# Engineering a minibinder against a DUF3387 protein

An arginine projects from a helix of the target, a bacterial DUF3387 domain-containing protein. Its side chain offers a binder both a charged tip for salt bridges and a hydrocarbon stem for packing. The starting design is a 67-residue minibinder that meets this surface with two helices joined by a loop.

Target: MARDIRESHRRGEEEGLSQEEIAFYDALAENESAVEIMRDESLRVIAHELLNSLKKNVTVDWSKRESARARMRVLVKKILRKYGYPPDMQDAAVQAVLRQAEELSAQWAS

Starting binder: SPSYSPAEKARFRRVGLDLLSDAEEFLRKKEKRKGEESPEEDELDRQFVRMLRTSARALLEAAASSQ

In silico complex, binder last:
């Protein structure tokens, strides 16, 4: 996880995504079939929306509290559906995004 | 207000219905945890469900709009 974040940081500077947006982009792109179906611009938009929405809604220990985790799961699904992420790949993508959010949110204090 | 294509309306309807389904599933799961959560957590849950329902209504209204 930490190594992936550092690698994603360099990629973001080259493509105009922030380090944190790249982390979510990489989570979305873990499924190679989704990358074949989704346009790069669409994945970038989803990554941006995930960062902004999750930052607004996470609290300390959200991943340990069932209700808070359930809210985050639904929020991620909402965003994936909004931008047309393939339905049959959404469950895996939700898990990947929530793993990434857990890693990143240790640095969020808002 | 701007008109939407039939494809856009179909997408808005699908997403809106999915949001309503998500809100209901969230509430069903919350009922299984009844009494285990603080009043503050319950308020966050209510605000979250309201947000889902408001978003769904907006999408469904857009999907139903006349050309």
């Amino acid at each position: 996880m930490a190594r992936d974040i550092r690698e994603s940081h360099r990629r973001g500077e080259e493509e105009g995504l922030s380090q944190e947006e790249i982390a979510f982009y990489d989570a979305l792109a873990e499924n190679e079939s989704a990358v074949e179906i989704m346009r790069d611009e669409s994945l970038r938009v989803i990554a941006h929306e995930l960062l902004n929405s999750l930052k607004k809604n996470v609290t300390v220990d959200w991943s340990k509290r069932e209700s808070a985790r359930a809210r985050m799961r639904v929020l991620v699904k909402k965003i994936l559906r909004k931008y047309g992420y393939p339905p049959d790949m959404q469950d895996a993508a939700v898990q990947a995004v929530l793993r990434q959010a857990e890693e990143l949110s240790a640095q969020w204090a808002s | 207000s701007p008109s939407y294509s039939p494809a856009e309306k179909a997408r808005f309807r699908r997403v809106g219905l999915d949001l309503l389904s998500d809100a209901e599933e969230f509430l069903r799961k919350k009922e299984k945890r009844k009494g285990e959560e603080s009043p503050e957590e319950d308020e966050l849950d209510r605000q979250f469900v309201r947000m889902l329902r408001t978003s769904a209504r907006a999408l469904l209204e857009a999907a139903a709009s006349s050309q």

The arginine is R71. Around it, the target presents the nonpolar A70, V74 and L75, with R65, E66 and S67 toward one end of the site and K78, R81 and K82 toward the other. Every structure described here, and every gain, loss or lack of change, comes from computation rather than measurement. Each mutant is built from and compared with the reference, the best design up to that point, and all replacements are in the binder.

## 1. L44F

L44, in the binder's second helix, rests against target R71. With phenylalanine in its place, the mutant is far less likely to bind, by the model, and leucine stays. No reliable complex is predicted, so the cause can only be inferred: a rigid aromatic ring may be too bulky for the space beside the arginine.

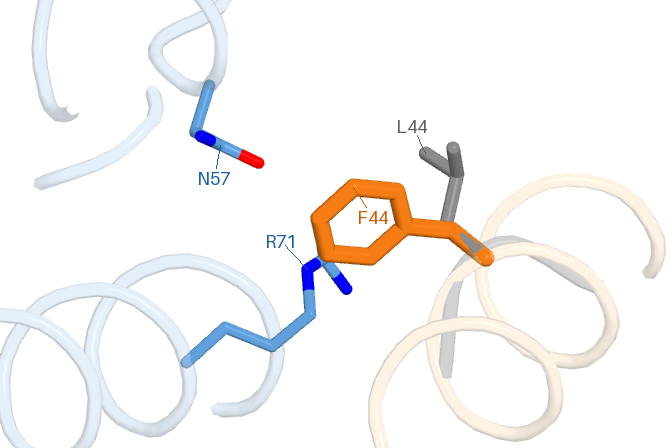
L44F laid onto the reference pose near target N57 and R71, with the old side chain gray, the new one orange and target residues blue. Throughout, dashed lines are the polar contacts of just the one model drawn; only those that persist from model to model count as bonds in the text.

## 2. V15R

This replacement puts arginine at V15, a first-helix residue that only grazes target R81. Predicted affinity is much lower, and the starting design remains the reference. The model cannot place the mutant with confidence. Added positive charge near a basic patch may be unfavorable in this background, but the marginal contact of valine does not explain so large a loss.

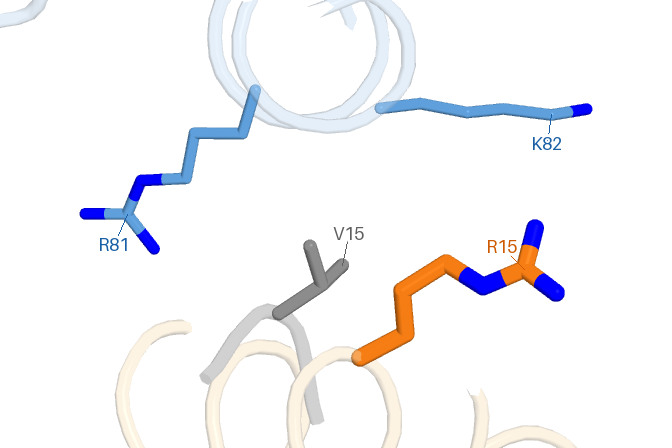
V15R beside target R81 and K82.

## 3. R33L

Late in the first helix, R33 lies against target E66 and S67. The leucine mutant is inferior by the score and is set aside. L33 hardly reaches either residue, and packing also disappears between binder E41 and target S67 and between binder L44 and target R71. Arginine's length, and perhaps its charge near the acidic E66, may help seat this end of the binder.

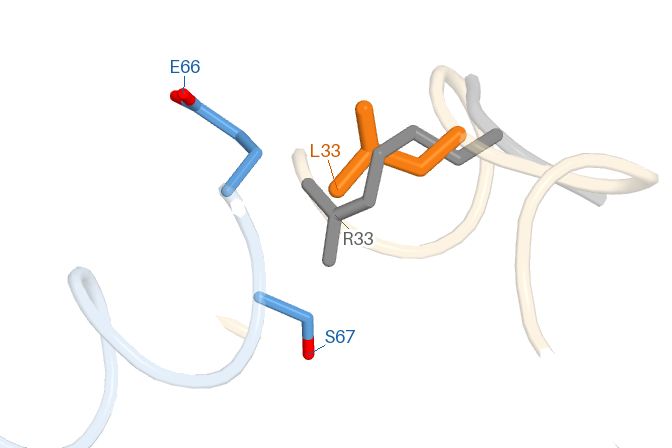
R33L with target E66 and S67, the old binder laid onto the new pose.

## 4. D22L

D22, in the first helix, touches target V74 and forms a salt bridge with target R81. Exchanging it for leucine is expected to reduce affinity sharply, so aspartate is retained. No dependable binding mode emerges. Leucine could in principle suit the valine, but it cannot pair with the arginine, which suggests that the charge is the more valuable feature here.

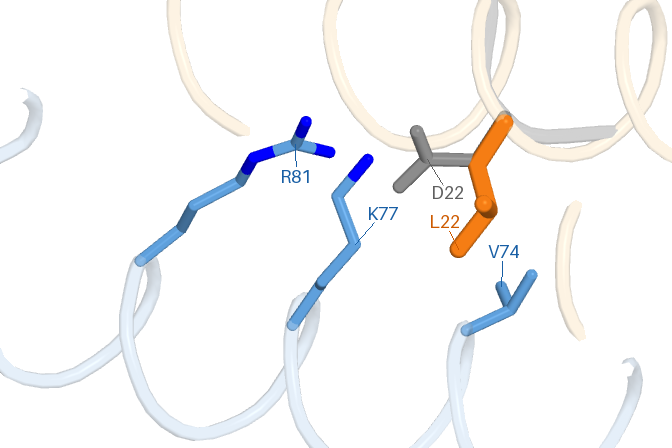
D22L laid onto the reference pose, with target V74, K77 and R81.

## 5. E37P

Proline replaces E37, a loop residue in contact with target S67. Predicted affinity is essentially unchanged, and the reference keeps its glutamate. P37 makes no lasting contact with the target. The interaction with S67 therefore seems dispensable, and the loop appears to tolerate proline's restricted backbone.

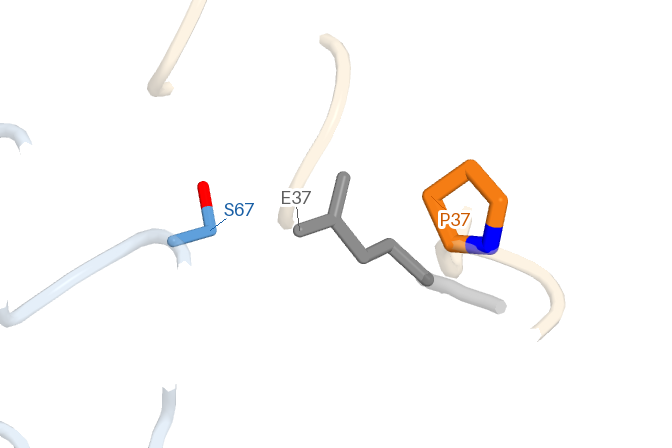
E37P near target S67.

## 6. D45H

From the second helix, D45 makes a hydrogen bond to target S67 and a salt bridge with target R71. The histidine mutant is far inferior by the score and is dropped. Its position on the target is uncertain. Histidine is larger than aspartate and mostly uncharged at neutral pH, so it probably cannot reproduce the way a compact carboxylate links the serine and the arginine.

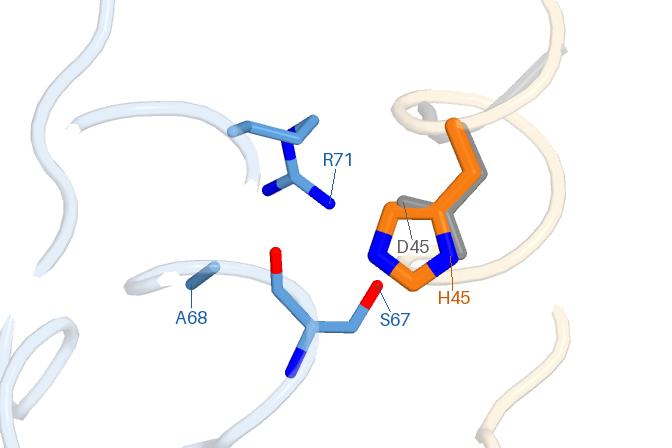
D45H laid onto the reference pose, with target S67, A68 and R71.

## 7. S55E

Farther along the second helix, S55 just brushes target K78. Glutamate at this position is expected to enhance affinity, and the mutant becomes the reference. E55 forms a salt bridge with K78. The likely explanation combines reach and charge, since the longer side chain carries a negative group out to a lysine that serine scarcely engages.

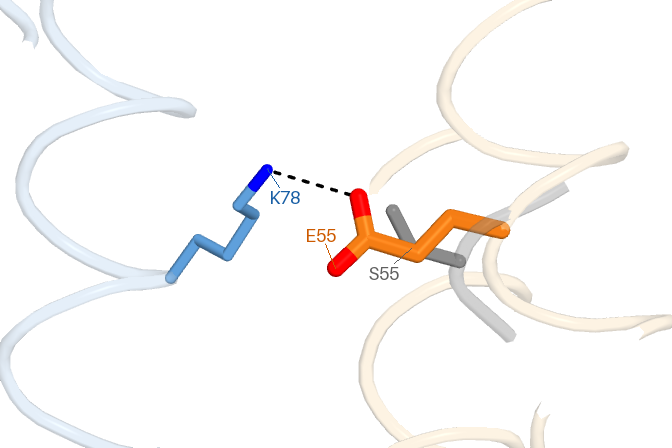
S55E beside target K78.

## 8. R14S+L44D+E55T

In the reference, first-helix R14 has no persistent target contact, L44 leans on target R71, and E55 pairs with target K78. With serine, aspartate and threonine in these positions, predicted affinity is far lower, and none is kept. S14 remains out of contact, D44 only skims R71, and T55 loses the lysine. Both the missing salt bridge and the diminished packing could contribute, but this mutant cannot separate them.

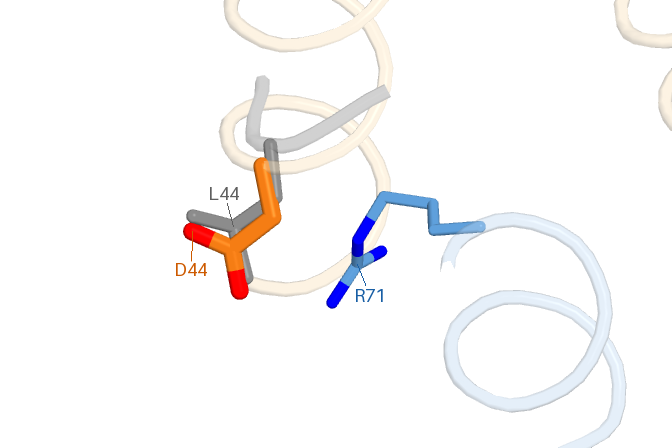
The L44D replacement beside target R71.

## 9. R11W

R11, early in the first helix, makes only a glancing contact with target K82. The tryptophan mutant is more likely to bind, by the model, and W11 joins E55 in the reference. The new side chain packs against K82. A broad indole ring can cover the hydrocarbon portion of a lysine, and removing a positive charge from this basic neighborhood may also help.

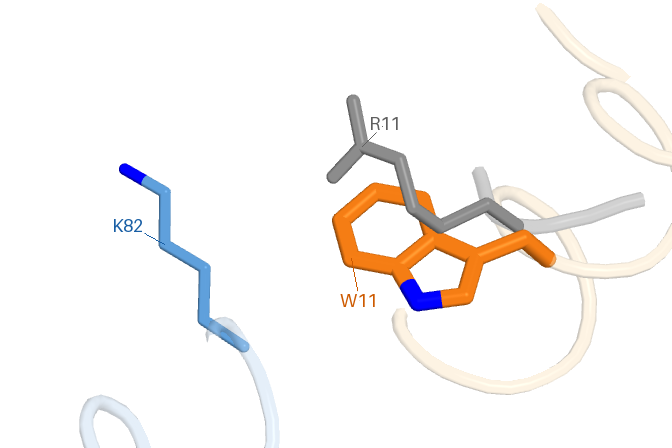
R11W beside target K82.

## 10. E37R

Loop residue E37, which now only grazes target S67, is changed to arginine. The replacement is expected to reduce affinity greatly and is not adopted. The model finds no convincing arrangement for the complex. Because proline is tolerated here in mutant 5, losing glutamate is unlikely to be the whole cause. Repulsion between the new arginine and target R65 and R71 is more plausible.

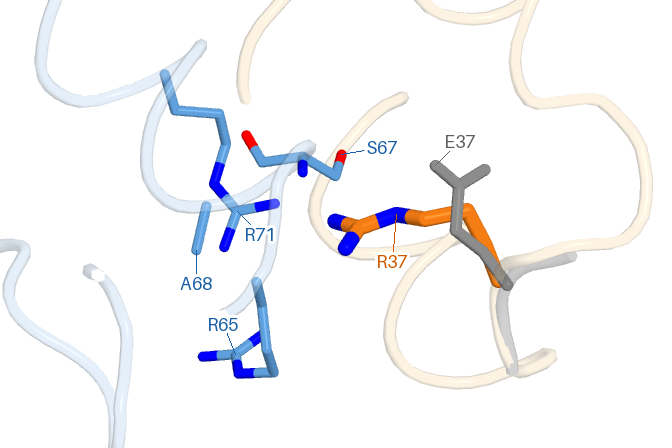
E37R laid onto the reference pose, with target R65, S67, A68 and R71.

## 11. V15R+K29F+L44I

Neither V15 nor K29, both in the first helix, holds a steady contact in the current reference, while L44 lies against target R71. The mutant carrying arginine, phenylalanine and isoleucine at these positions is superior by the score, and all three are carried forward.

R15 packs against target K82, F29 covers target E66, S67 and A70, and I44 preserves the contact with R71. Binder W11 also gains packing against target R81, as does binder E55 against target K78. The surface covered by F29 is an attractive explanation, but the gain belongs to the combination. V15R alone is strongly unfavorable in mutant 2, so either its effect depends on its neighbors, now including W11, or the other replacements outweigh it.

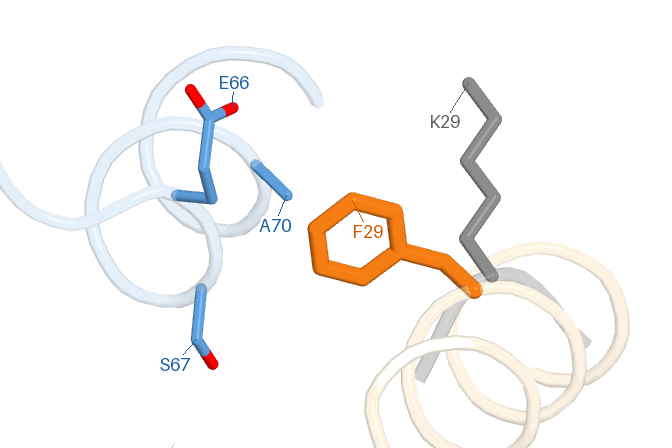
The K29F replacement with target E66, S67 and A70.

## 12. E41D

E41, in the second helix, forms salt bridges with target R65 and R71. Aspartate keeps the charge but is shorter by a methylene group. Predicted affinity is much lower, so E41 stays. D41 pairs with R65 alone, and at the far end of the interface binder W11 loses target R81 and K82, while binder R15 loses K82. Glutamate's length seems necessary to span the arginines, and shortening it may shift the whole binder.

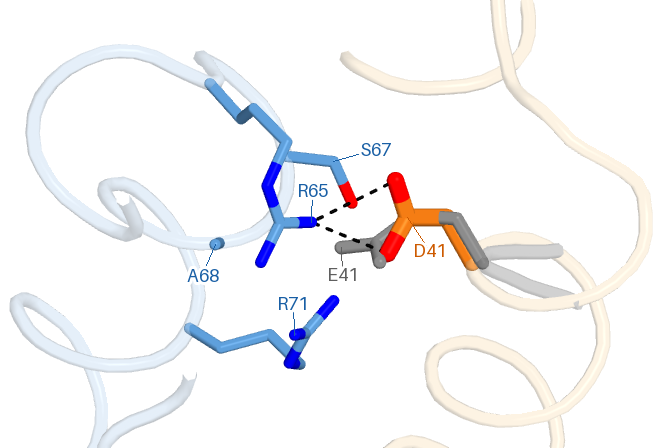
E41D with target R65, S67, A68 and R71.

## 13. I44R+F48E+M51R

Three nonpolar residues of the second helix become charged. Beforehand, I44 touches target R71, F48 lies across target R71, V74 and L75, and M51 lightly brushes L75. By the model, this mutant is far less likely to bind, and the reference stands. No trustworthy pose is available to interpret. Glutamate facing a hydrophobic patch and arginine facing another arginine are both plausible liabilities, though their separate effects are unknown.

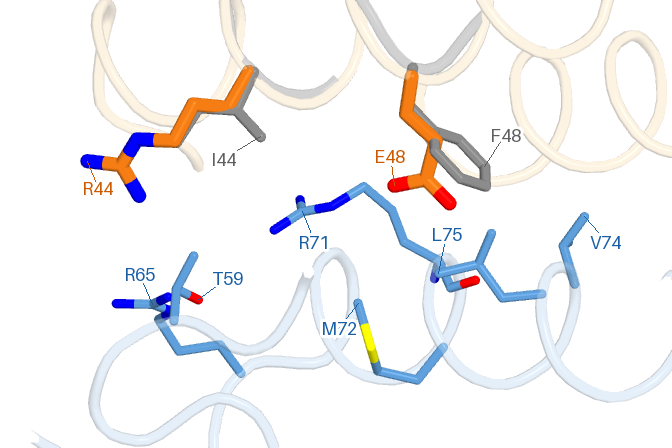
F48E and I44R laid onto the reference pose, with target T59, R65, R71, M72, V74 and L75.

## 14. W11L

Leucine takes the place of W11, whose ring rests on target R81 and K82. The mutant is inferior by the score, and tryptophan is retained. L11 has no stable contact with the target. Read alongside mutant 9, this suggests that nonpolar character is not enough at this position and that the reach and breadth of the indole matter.

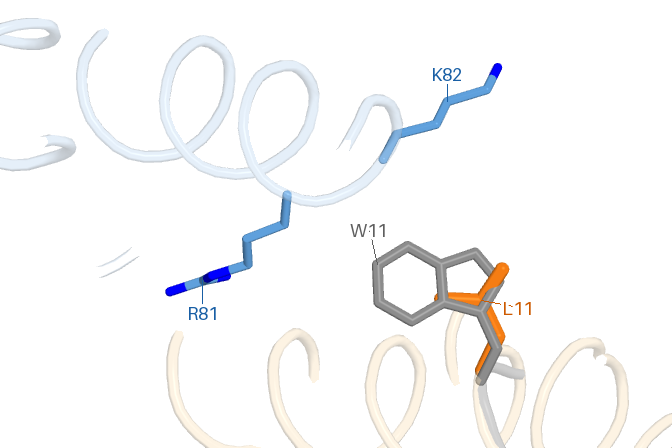
W11L beside target R81 and K82.

## 15. F26L

F26 extends from the first helix onto target A70 and R71. Substituting the smaller leucine is expected to reduce affinity substantially, and the reference is unchanged. The model gives no confident placement for this mutant. Although both residues are hydrophobic, leucine probably cannot match the flat ring in filling the space over the small alanine and along the arginine stem.

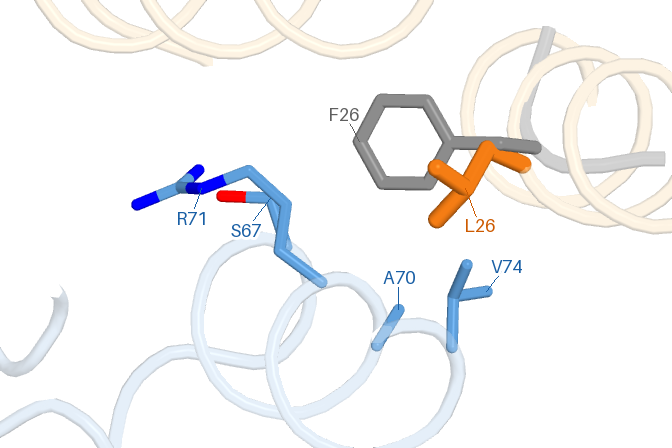
F26L with target S67, A70, R71 and V74.

## 16. F29H

F29 covers target E66, S67 and A70, and histidine offers a smaller, more polar ring. Predicted affinity is lower, so phenylalanine stays. H29 makes no consistent target contact, and packing is lost between binder W11 and target R81 and between binder E55 and target K78. Those same contacts appear in mutant 11, which supports the inference that F29 contributes to that gain and helps settle the wider interface.

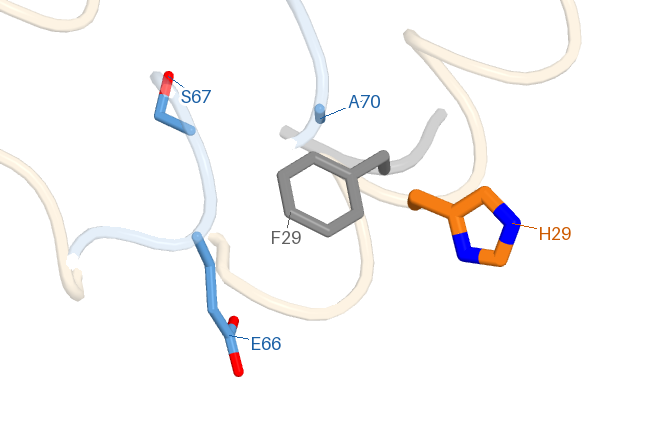
F29H with target E66, S67 and A70.

## 17. F26E

Here glutamate replaces F26, the ring lying on target A70 and R71. The mutant is far inferior by the score and is discarded. Its bound arrangement cannot be predicted reliably. An acid might in principle pair with R71, but any such attraction apparently fails to repay the lost packing. The leucine and glutamate results together point to a need for a large, flat, nonpolar surface.

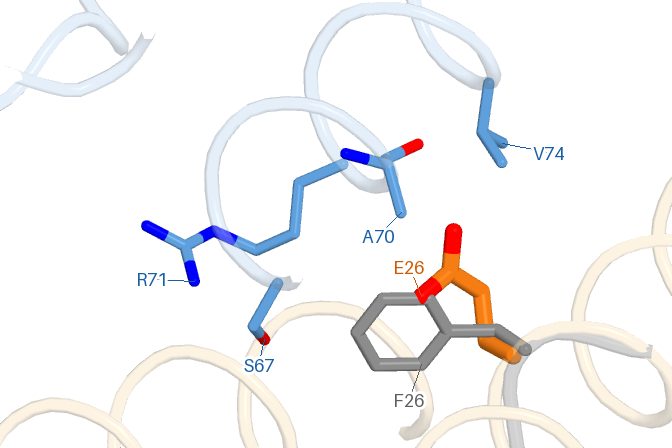
F26E laid onto the reference pose, with target S67, A70, R71 and V74.

## 18. R15I+E41D+E55T

In the reference, R15 touches target K82, E41 bridges target R65 and R71, and E55 both packs and pairs with target K78. With isoleucine, aspartate and threonine in their places, the design is much less likely to bind, by the model, and is not taken further.

I15 contacts target R81 instead, while binder W11 loses that residue. D41 holds only R65, and T55 disengages. E41D causes a large loss on its own in mutant 12 and could account for this one, leaving the effects of the other replacements unresolved.

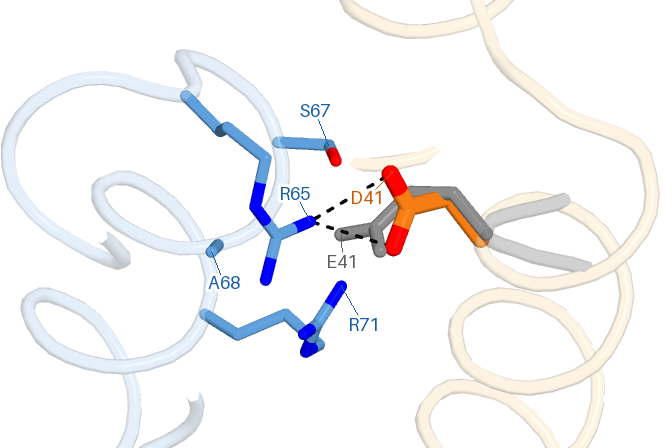
The E41D replacement with target R65, S67, A68 and R71.

## 19. L52I

L52, in the second helix, sits against target V74 and is replaced by its isomer, isoleucine. The two designs are comparable by the score, and the reference keeps leucine. I52 still contacts V74, although binder W11 loses its packing against target K82. Either branched aliphatic shape seems adequate beside the valine.

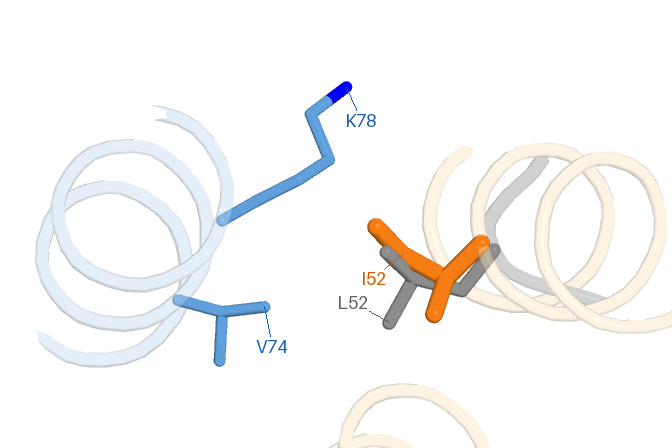
L52I with target V74 and K78.

## The final design

The best design overall is mutant 11, which differs from the start by R11W+V15R+K29F+L44I+S55E. Its predicted affinity is far higher than that of the starting design, and its interface is modelled with confidence.

Final binder: SPSYSPAEKAWFRRRGLDLLSDAEEFLRFKEKRKGEESPEEDEIDRQFVRMLRTEARALLEAAASSQ

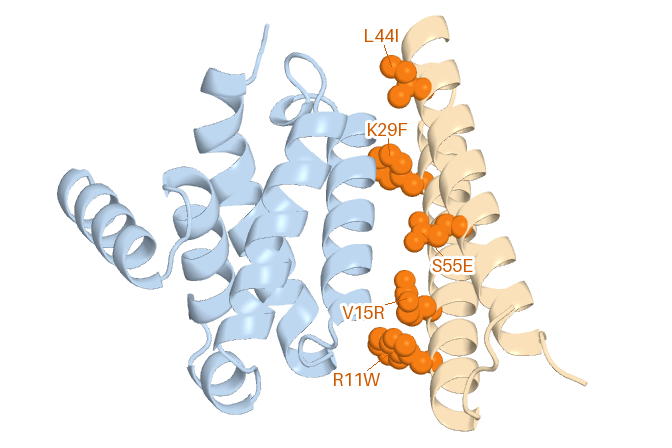
The final complex, with the target pale blue, the binder pale orange and side chains that differ from the start as orange spheres.

## What this target wants from a binder

The predictions favor acidic side chains placed to reach the target's basic residues: binder D22 for R81, E41 for R65 and R71, D45 for R71 along with S67, and E55 for K78. Length matters as well as charge, most clearly at position 41. Binder D18 also pairs with target R81 in the final model, though no mutant tests it.

They also favor broad nonpolar rings at binder positions 11, 26 and 29, with tryptophan over target R81 and K82 and phenylalanines over target E66, S67, A70 and R71. Binder F48, tested only in combination, covers target R71, V74 and L75, and the untested L19 lies against target K78. Leucine or isoleucine appears suitable at binder positions 44 and 52. The long R33 is preferred to leucine near target E66, whereas binder R15 is supported only in the company of the other retained replacements.

The changes to avoid, by the model, are removing or shortening the salt-bridging acids, trading the aromatic residues for smaller or more polar ones, putting a bulky ring at binder position 44, and adding positive charge at loop position 37, near the target's arginines.